Designing a minibinder against Acinetobacter TusB/DsrH

This site on the Acinetobacter sulfur relay protein TusB/DsrH poses a mixed chemical problem. Leucines and aromatic rings lie beside serine hydroxyls, exposed backbone groups and charged side chains, so a binder has to cover nonpolar surface without stranding polar atoms away from water.

Target sequence: MSNSTLFLIQGDYSKAASLLTQLQQMATPQDQIVLMAESILLYAEPALESYTLYILKADTDVLPEVKSLPLNIIDYSEFSNLLLQHTRCISLK

Starting design, a minibinder of 91 residues: NEEYEEFSEEEVDRMADIVRSVLDRKHASLSEEEKEEVLRDFRQLLKKAKGRPDGLQVIYAFLSALGVSPEDMRAILKLNKSQLEELEANQ

Predicted starting complex, target first:
Amino acid sequence: MSNSTLFLIQGDYSKAASLLTQLQQMATPQDQIVLMAESILLYAEPALESYTLYILKADTDVLPEVKSLPLNIIDYSEFSNLLLQHTRCISLK
Amino acid sequence: NEEYEEFSEEEVDRMADIVRSVLDRKHASLSEEEKEEVLRDFRQLLKKAKGRPDGLQVIYAFLSALGVSPEDMRAILKLNKSQLEELEANQ
Repeated sequence: MSNSTLFLIQGDYSKAASLLTQLQQMATPQDQIVLMAESILLYAEPALESYTLYILKADTDVLPEVKSLPLNIIDYSEFSNLLLQHTRCISLK
Repeated sequence: NEEYEEFSEEEVDRMADIVRSVLDRKHASLSEEEKEEVLRDFRQLLKKAKGRPDGLQVIYAFLSALGVSPEDMRAILKLNKSQLEELEANQ
């Protein structure tokens, strides 16, 4: 993707509404999302339905059942490649 | 502001030592092979993020995912506290 943004959702869960609002204001359909730490609890939010979502394997301890769902669970090597494959990276926290 | 200066080999090695220490302390369940892979990924990230408008943000993101402390983050990224806070606030 030559003009895509990778959004990193890094806030604690108490900021979920604010983070989703910011994402909706900034993101385009080509953009992809990594849910990090407590933000993985947002995996089923309707606002995220149309985006490709990634979750770090190390973060799945927060909600172990995500390992059995059809979600993109990535390790650190895959995460580094994902960061490099996008034309920019924006952290929302 | 999100760009970074090219790091010398010695600086990269020092950064890698910090990352290795984090892996040993916070990611003990990773095998030595897995830790070496993360270190290779970090070194490659440093090279490929150079010259990108968001280069520091990319590196920050990877280190944050590993659980690198704010103190170590500043040491690795050569940033004062104000610059790191700005990076964390999604400039």

The binder's second and third helices lie against a target helix carrying Tyr76, Ser77, Phe79, Ser80, Leu83 and Leu84, while its tail reaches the target's C-terminal end, near Lys93. Every structure here is predicted, and every binding outcome is inferred from those predictions rather than measured. Each mutant is made from, and compared with, the best design so far, called the parent.

1. L66H replaces a leucine in the binder's third helix that rests against target Tyr76. The substitution is expected to reduce affinity greatly, and the starting design remains the parent. The mutant cannot be placed reliably on the target, so its contacts are unknown. A polar imidazole is probably a poor substitute for hydrocarbon beside this ring.

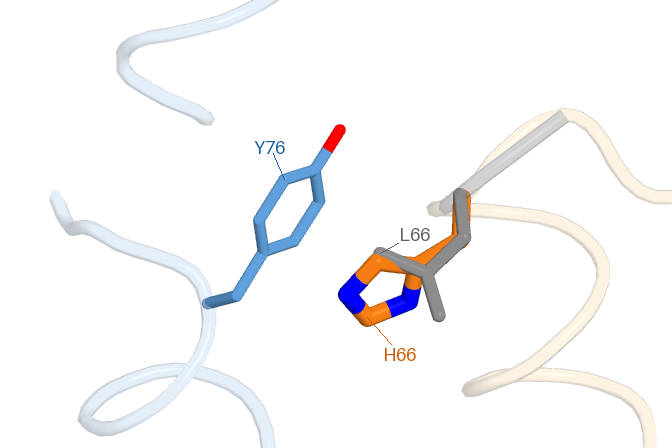
L66H beside target Tyr76, with the old side chain in gray, the new one in orange and the target in blue. The close-ups each come from a single predicted structure, whose polar contacts are dashed; only those that persist from model to model count as bonds in the text.

2. G55P changes a glycine at the start of the binder's third helix that has no consistent contact with the target. The predicted effect is positive, and this mutant becomes the parent. Pro55 makes no lasting contact either, but the binder's tail rearranges. Glu88 exchanges a backbone hydrogen bond to target Lys93 for a salt bridge, Asn90 leaves target Leu92, and Gln91 meets target Ile90 and hydrogen bonds to the backbone of Ser91. Proline restricts the backbone and often suits a helix's first turn, so the benefit may come indirectly from a steadier helix.

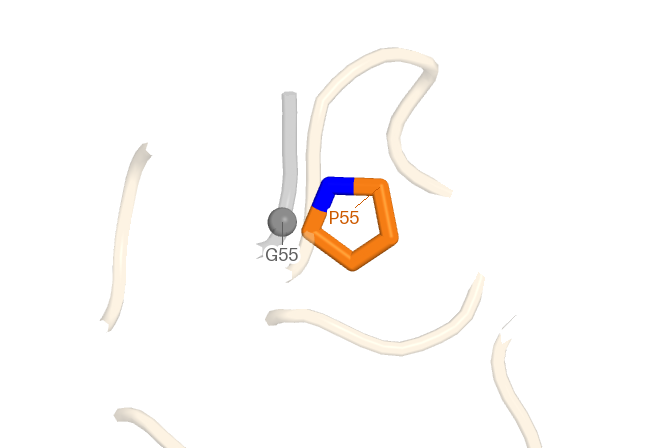
G55P, with no target residue near enough to be drawn.

3. E88Q removes the charge from the binder glutamate that pairs with target Lys93. It is computed to be unfavorable and is not kept. Gln88 has only a backbone hydrogen bond to the lysine. Elsewhere, binder Glu37 loses its hydrogen bond to target Ser77 and sits near the like charge of target Asp75. Both electrostatic changes may contribute.

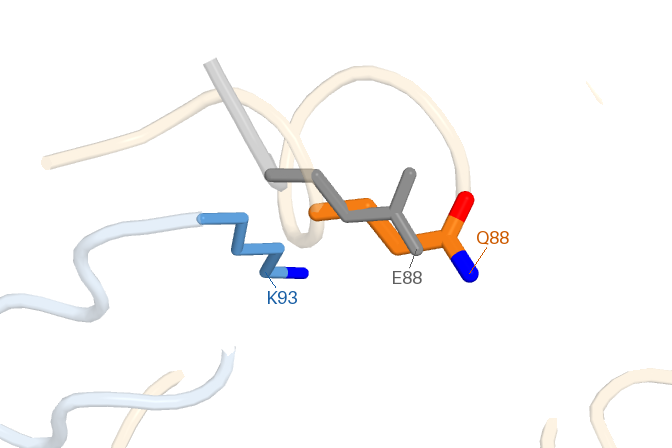
E88Q beside target Lys93.

4. E37I+V58S alters the second-helix glutamate that hydrogen bonds to target Ser77 and the third-helix valine that touches target Leu83. The predicted effect is strongly negative, so the parent stands. Binder Ile37 only grazes Ser77, while Ser58 still lies against Leu83. Putting a hydroxyl against a leucine is a plausible cost, since it gives up water for a nonpolar neighbor, but neither substitution is tested alone.

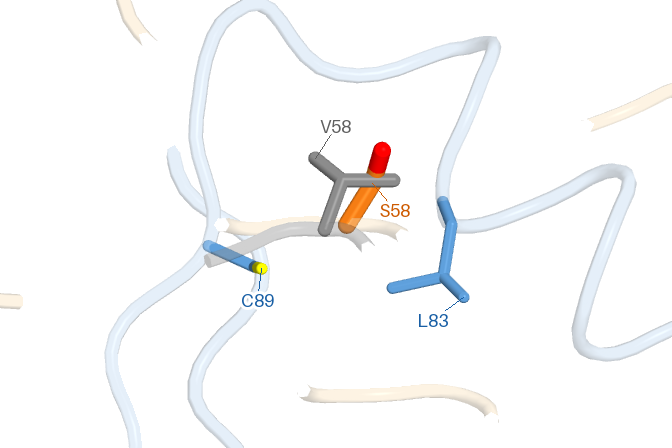
V58S with target Leu83 and Cys89.

5. L45W+E88D enlarges a second-helix leucine that touches target Leu84 and shortens the acid paired with target Lys93. The pair is expected to reduce affinity sharply and is dropped. Binder Asp88 keeps the salt bridge, and Trp45 contacts target Ser80 and Leu84, with a hydrogen bond to the Ser80 backbone. However, binder Glu37 and Asp41 lose contacts with target Ser77, and Gln91 loses its bond to target Ser91. The bulky indole may disturb how the rest of the binder sits.

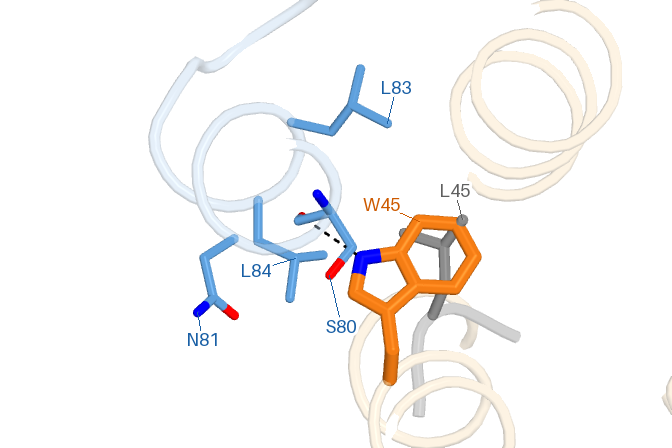
L45W with target Ser80, Asn81, Leu83 and Leu84.

6. V58I adds a carbon to the binder valine lying against target Leu83. Predicted affinity is essentially unchanged, and valine stays. Ile58 brushes target Leu83, Leu84 and Cys89, and binder Gln57 gains contact with Cys89. The position seems to accept a slightly larger aliphatic group without profiting from it.

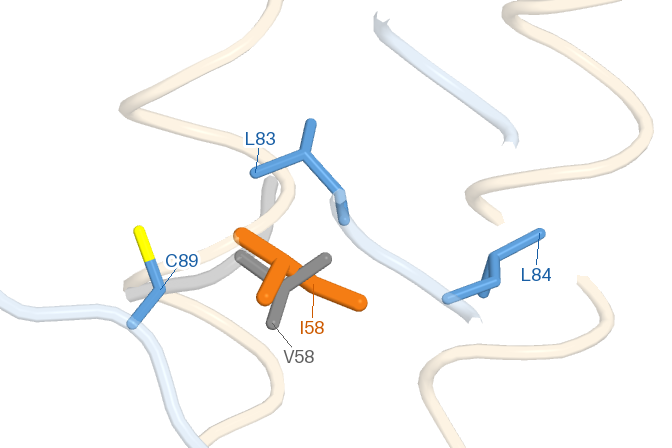
V58I with target Leu83, Leu84 and Cys89.

7. D41I replaces a second-helix aspartate that both touches and hydrogen bonds to target Ser77. The substitution is computed to be neutral and is not carried forward. Ile41 lies against target Tyr76 and Ser77, and binder Arg52 gains contact with target Leu84. In exchange, binder His27 leaves Tyr76, and the hydrogen bonds from positions 37 and 41 to Ser77 disappear. New nonpolar contact may offset these losses, or the bonds may be worth little.

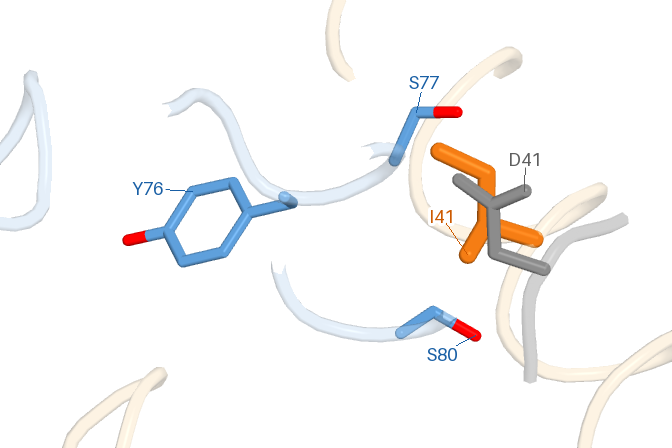
D41I with target Tyr76, Ser77 and Ser80.

8. R52S+V58Y changes a loop arginine that hydrogen bonds to the backbone of target Leu83 and His86, along with the valine on Leu83. The predicted effect is negative and large, and the parent is retained. Binder Ser52 has no stable contact, whereas Tyr58 spreads over target Leu83, Leu84 and Cys89 and bonds to the His86 backbone. Arginine suits the free carbonyls at the end of a helix, so its loss may be costly, though crowding by the tyrosine could also be responsible.

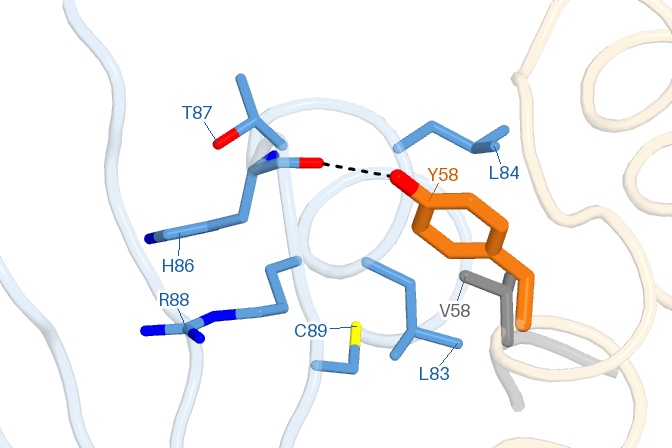
V58Y with target Leu83, Leu84, His86, Thr87, Arg88 and Cys89.

9. D41L+D54E changes the aspartate on target Ser77 and a loop aspartate that touches target Arg88 and bonds to the backbone of Cys89. No real change in affinity is expected, and neither substitution is kept. Binder Leu41 covers target Tyr76 and Ser77 much as isoleucine does, while Glu54 holds no regular contact. Binder Ala65 gains target Met36, but His27 and Phe62 lose Tyr76. Unless gains and losses cancel, the contacts of Asp54 appear to be of modest value.

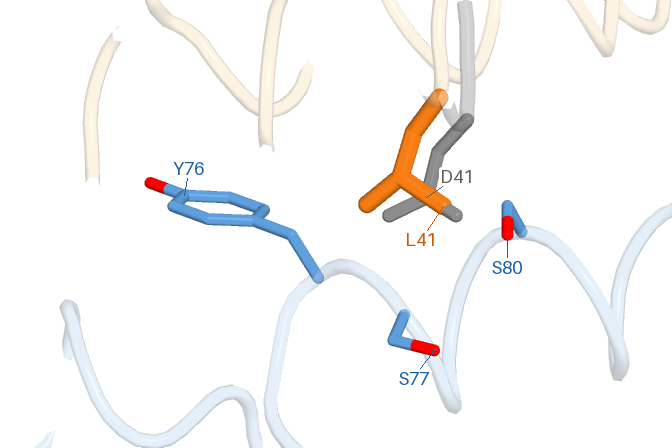
D41L with target Tyr76, Ser77 and Ser80.

10. L45F+Y60W replaces the leucine on target Leu84 and a third-helix tyrosine that hydrogen bonds to target Lys93. The combination is computed to be highly unfavorable and is set aside. Binder Phe45 reaches target Ser80, Leu83 and Leu84, but Trp60 finds no lasting partner. The binder also loses the Glu88 salt bridge, the Glu37 hydrogen bond and the contact of Gln91 with target Ile90. From this mutant alone, either ring could be the cause.

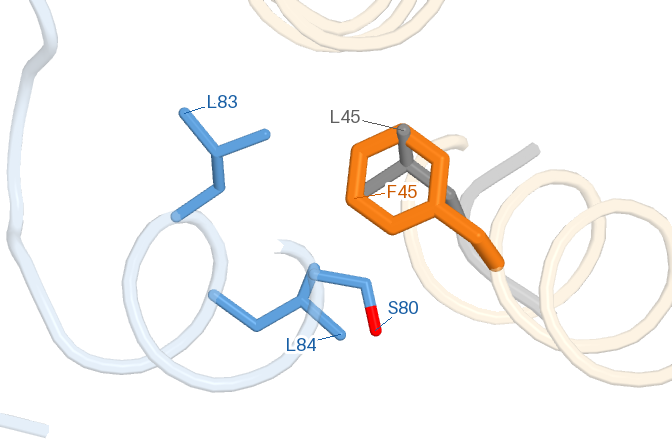
L45F, from the double mutant, with target Ser80, Leu83 and Leu84.

11. L45F alone changes the leucine on target Leu84 and leaves binder Tyr60 in place. It is expected to reduce affinity greatly, so leucine stays. Phe45 again touches target Ser80, Leu83 and Leu84, and the same contacts of binder Glu37, Glu88 and Gln91 vanish, although Arg52 gains target Met1 and Thr87. Phenylalanine is thus enough for a large penalty. Together with the tryptophan mutant, this suggests that an aromatic ring here shifts the fit, even as it touches more of the target.

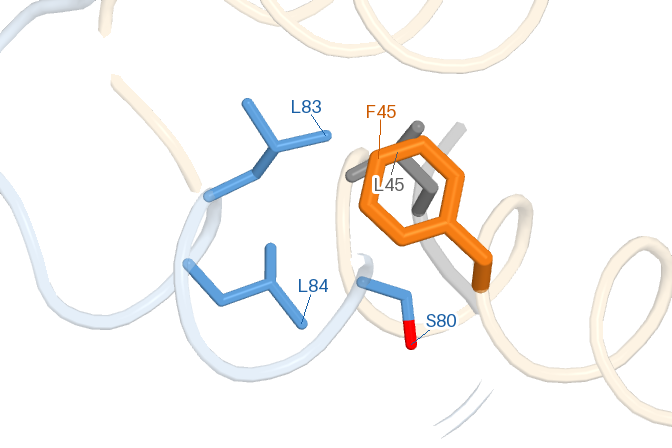
L45F on its own, with target Ser80, Leu83 and Leu84.

12. A16L+A61D changes a first-helix alanine with no regular target contact and a third-helix alanine that touches target Leu83. The predicted effect is negative, and the parent stands. Binder Leu16 remains out of contact, while Asp61 lies against target Leu8 and Leu83. Binder Glu37, Glu88 and Gln91 again lose contacts. Burying a carboxylate between leucines is the likely cost, although Leu16 could affect the binder's own fold.

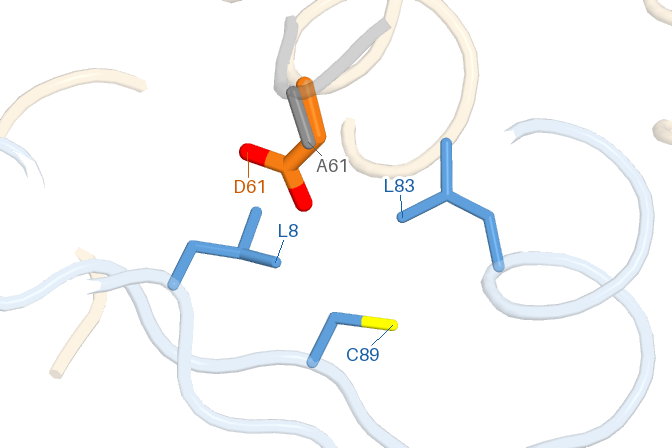
A61D with target Leu8, Leu83 and Cys89.

13. D54L+L66I replaces the loop aspartate beside target Arg88 and Cys89 and the leucine on target Tyr76. The pair is computed to be unfavorable and is not adopted. Binder Leu54 only skims target Thr87 and Arg88, and Gln57 takes over the bond to the Cys89 backbone. Ile66 still touches Tyr76. Farther away, binder Glu88 loses its salt bridge and Glu37 approaches the negative charge of target Asp75. The contacts do not show which substitution is responsible.

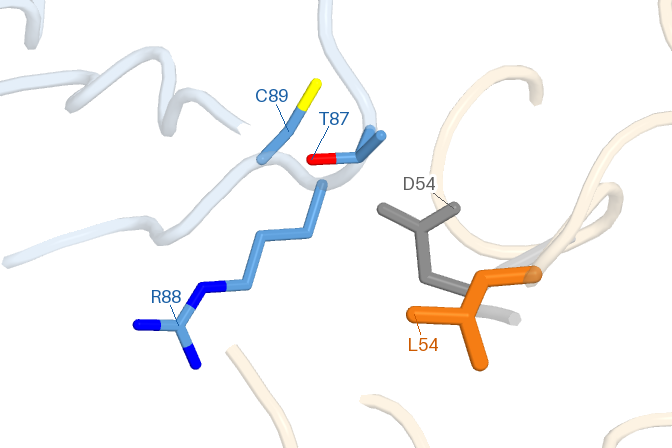
D54L with target Thr87, Arg88 and Cys89.

14. D41T+A61L changes the aspartate on target Ser77 and the alanine on target Leu83. The pair is expected to enhance affinity, and both substitutions join G55P in the new parent. Binder Thr41 touches Ser77 without a hydrogen bond, and Leu61 reaches target Leu8, Leu83 and Cys89. Binder Arg52 and Ala65 gain contact with target Leu84 and Met36, respectively. The gain comes despite the loss of the binder's Glu88 salt bridge, Glu37 hydrogen bond and His27 contact with target Tyr76. Filling a nonpolar recess with Leu61 would explain it and fits the result with aspartate there, but the share of Thr41 cannot be separated.

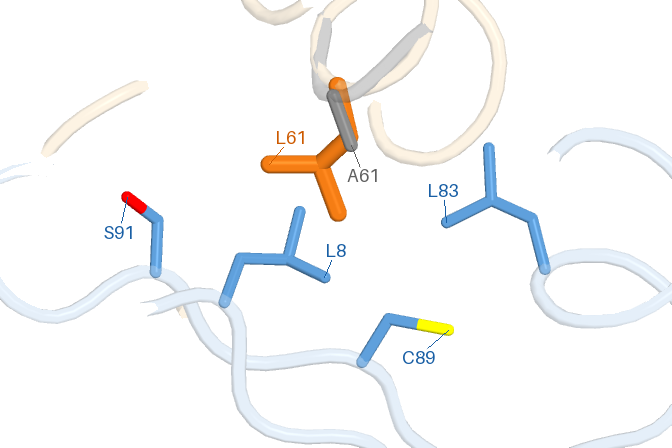
A61L with target Leu8, Leu83, Cys89 and Ser91.

15. Y60E+A65L replaces the tyrosine bonded to target Lys93 and a third-helix alanine seated against target Met36 and Phe79. The predicted effect is strongly negative, and both are discarded. Binder Glu60 forms no stable pair with the lysine despite its opposite charge. Leu65 adds target Leu56 and Tyr76 to the alanine's contacts, but binder Leu61 loses target Cys89. The larger side chain may prop the helix away from the target, and the missing tyrosine bond may add to the cost.

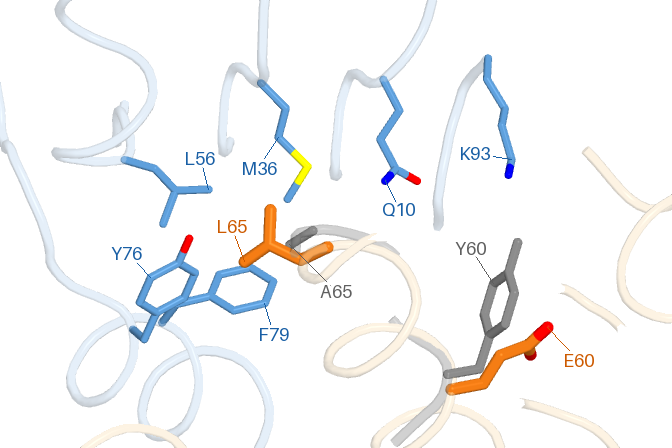
Y60E+A65L with target Gln10, Met36, Leu56, Tyr76, Phe79 and Lys93.

16. L23I+A89N alters residues in the binder's first and fifth helices, neither in regular contact with the target. Computed affinity stays about level, so the parent is kept. Neither new side chain engages the target, which is consistent with the lack of effect.

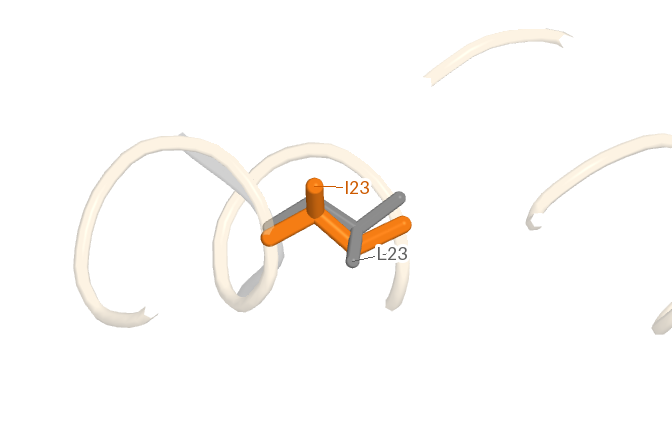
L23I, with no target residue close enough to show.

17. L66K puts a lysine in place of the binder leucine on target Tyr76. It is computed to be very unfavorable and is rejected. As with histidine, no dependable bound arrangement emerges. Isoleucine, in a milder loss shared with D54L, preserves the contact, so this position probably needs a nonpolar side chain.

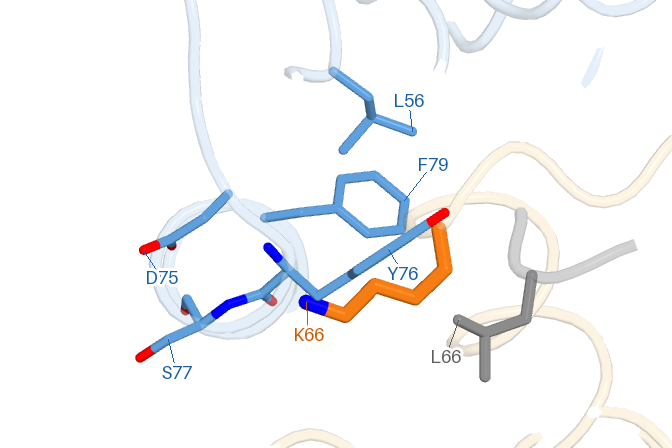
L66K laid onto the parent's pose, with target Leu56, Asp75, Tyr76, Ser77 and Phe79.

18. H27F+F62T changes a loop histidine that lightly touches target Ala58 and Tyr76, and a third-helix phenylalanine nestled among target Tyr76, Phe79, Ser80 and Leu83. The pair is expected to reduce affinity severely, and the parent stands. The predicted complex is too uncertain to read contacts from. Removing the central ring of binder Phe62 is the likelier cause, since threonine cannot cover the same surface, but H27F is not ruled out.

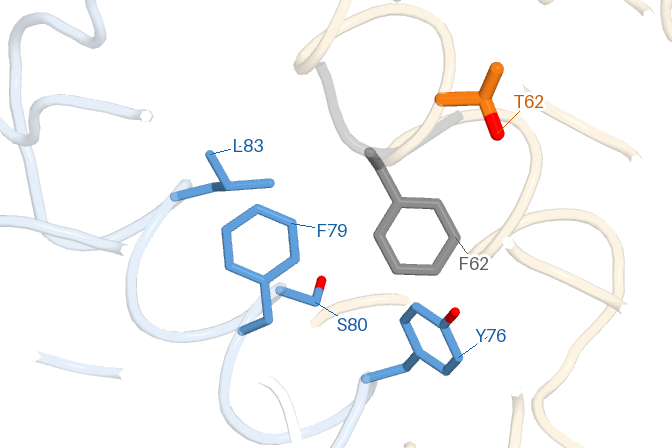
F62T with target Tyr76, Phe79, Ser80 and Leu83.

The best design overall is mutant 14, which carries D41T+G55P+A61L. Its interface is predicted with confidence, and the substitutions together are expected to enhance affinity greatly over the starting design.

Final sequence: NEEYEEFSEEEVDRMADIVRSVLDRKHASLSEEEKEEVLRTFRQLLKKAKGRPDPLQVIYLFLSALGVSPEDMRAILKLNKSQLEELEANQ

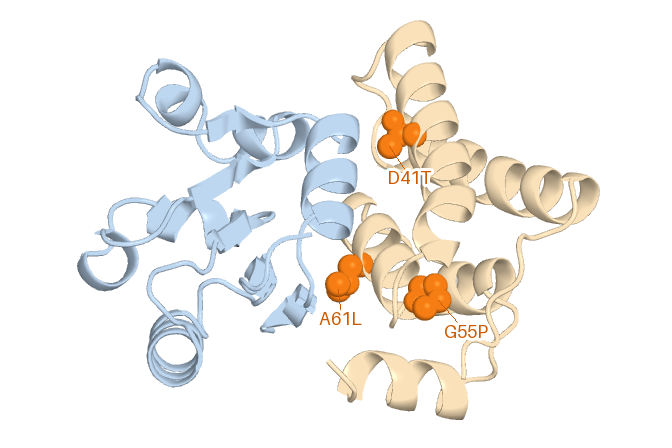
The whole final complex, with the target pale blue, the binder pale orange and the side chains changed by D41T+G55P+A61L as orange spheres.

The predictions favor a binder whose third helix presents a closely fitted nonpolar face. In the best design, binder Phe62 lies among target Tyr76, Phe79, Ser80 and Leu83, Leu66 covers Tyr76, and Leu61 reaches target Leu8, Leu83 and Cys89. Valine or isoleucine suits binder position 58, and a small residue appears preferable at 65, against target Met36 and Phe79. Proline at 55 helps without a contact of its own. From the second helix, binder Val38 meets target Tyr76, and Leu45 and Lys48 meet target Leu84, while position 41 accepts acidic, small polar or aliphatic side chains.

Around this core, the favored design keeps hydrogen bonds from binder Arg52 to the backbone of target Leu83, Leu84 and His86, from Tyr60 to target Lys93, from Ser64 to target Gln10, and from Gln91 to the backbone of target Ser91, though none is tested in isolation. Glutamate is preferred to glutamine at binder position 88, even though the best design lacks its salt bridge.

The predictions argue most directly against histidine or lysine at binder position 66 and an aromatic ring at 45. With less certainty, because the evidence comes from paired substitutions, they also disfavor a polar or bulky residue at 58, an acid at 61, a small residue at 62, a large one at 65, and the removal of Arg52 or Tyr60. On this target, they reward a side chain that fits the available space over one that merely touches more residues.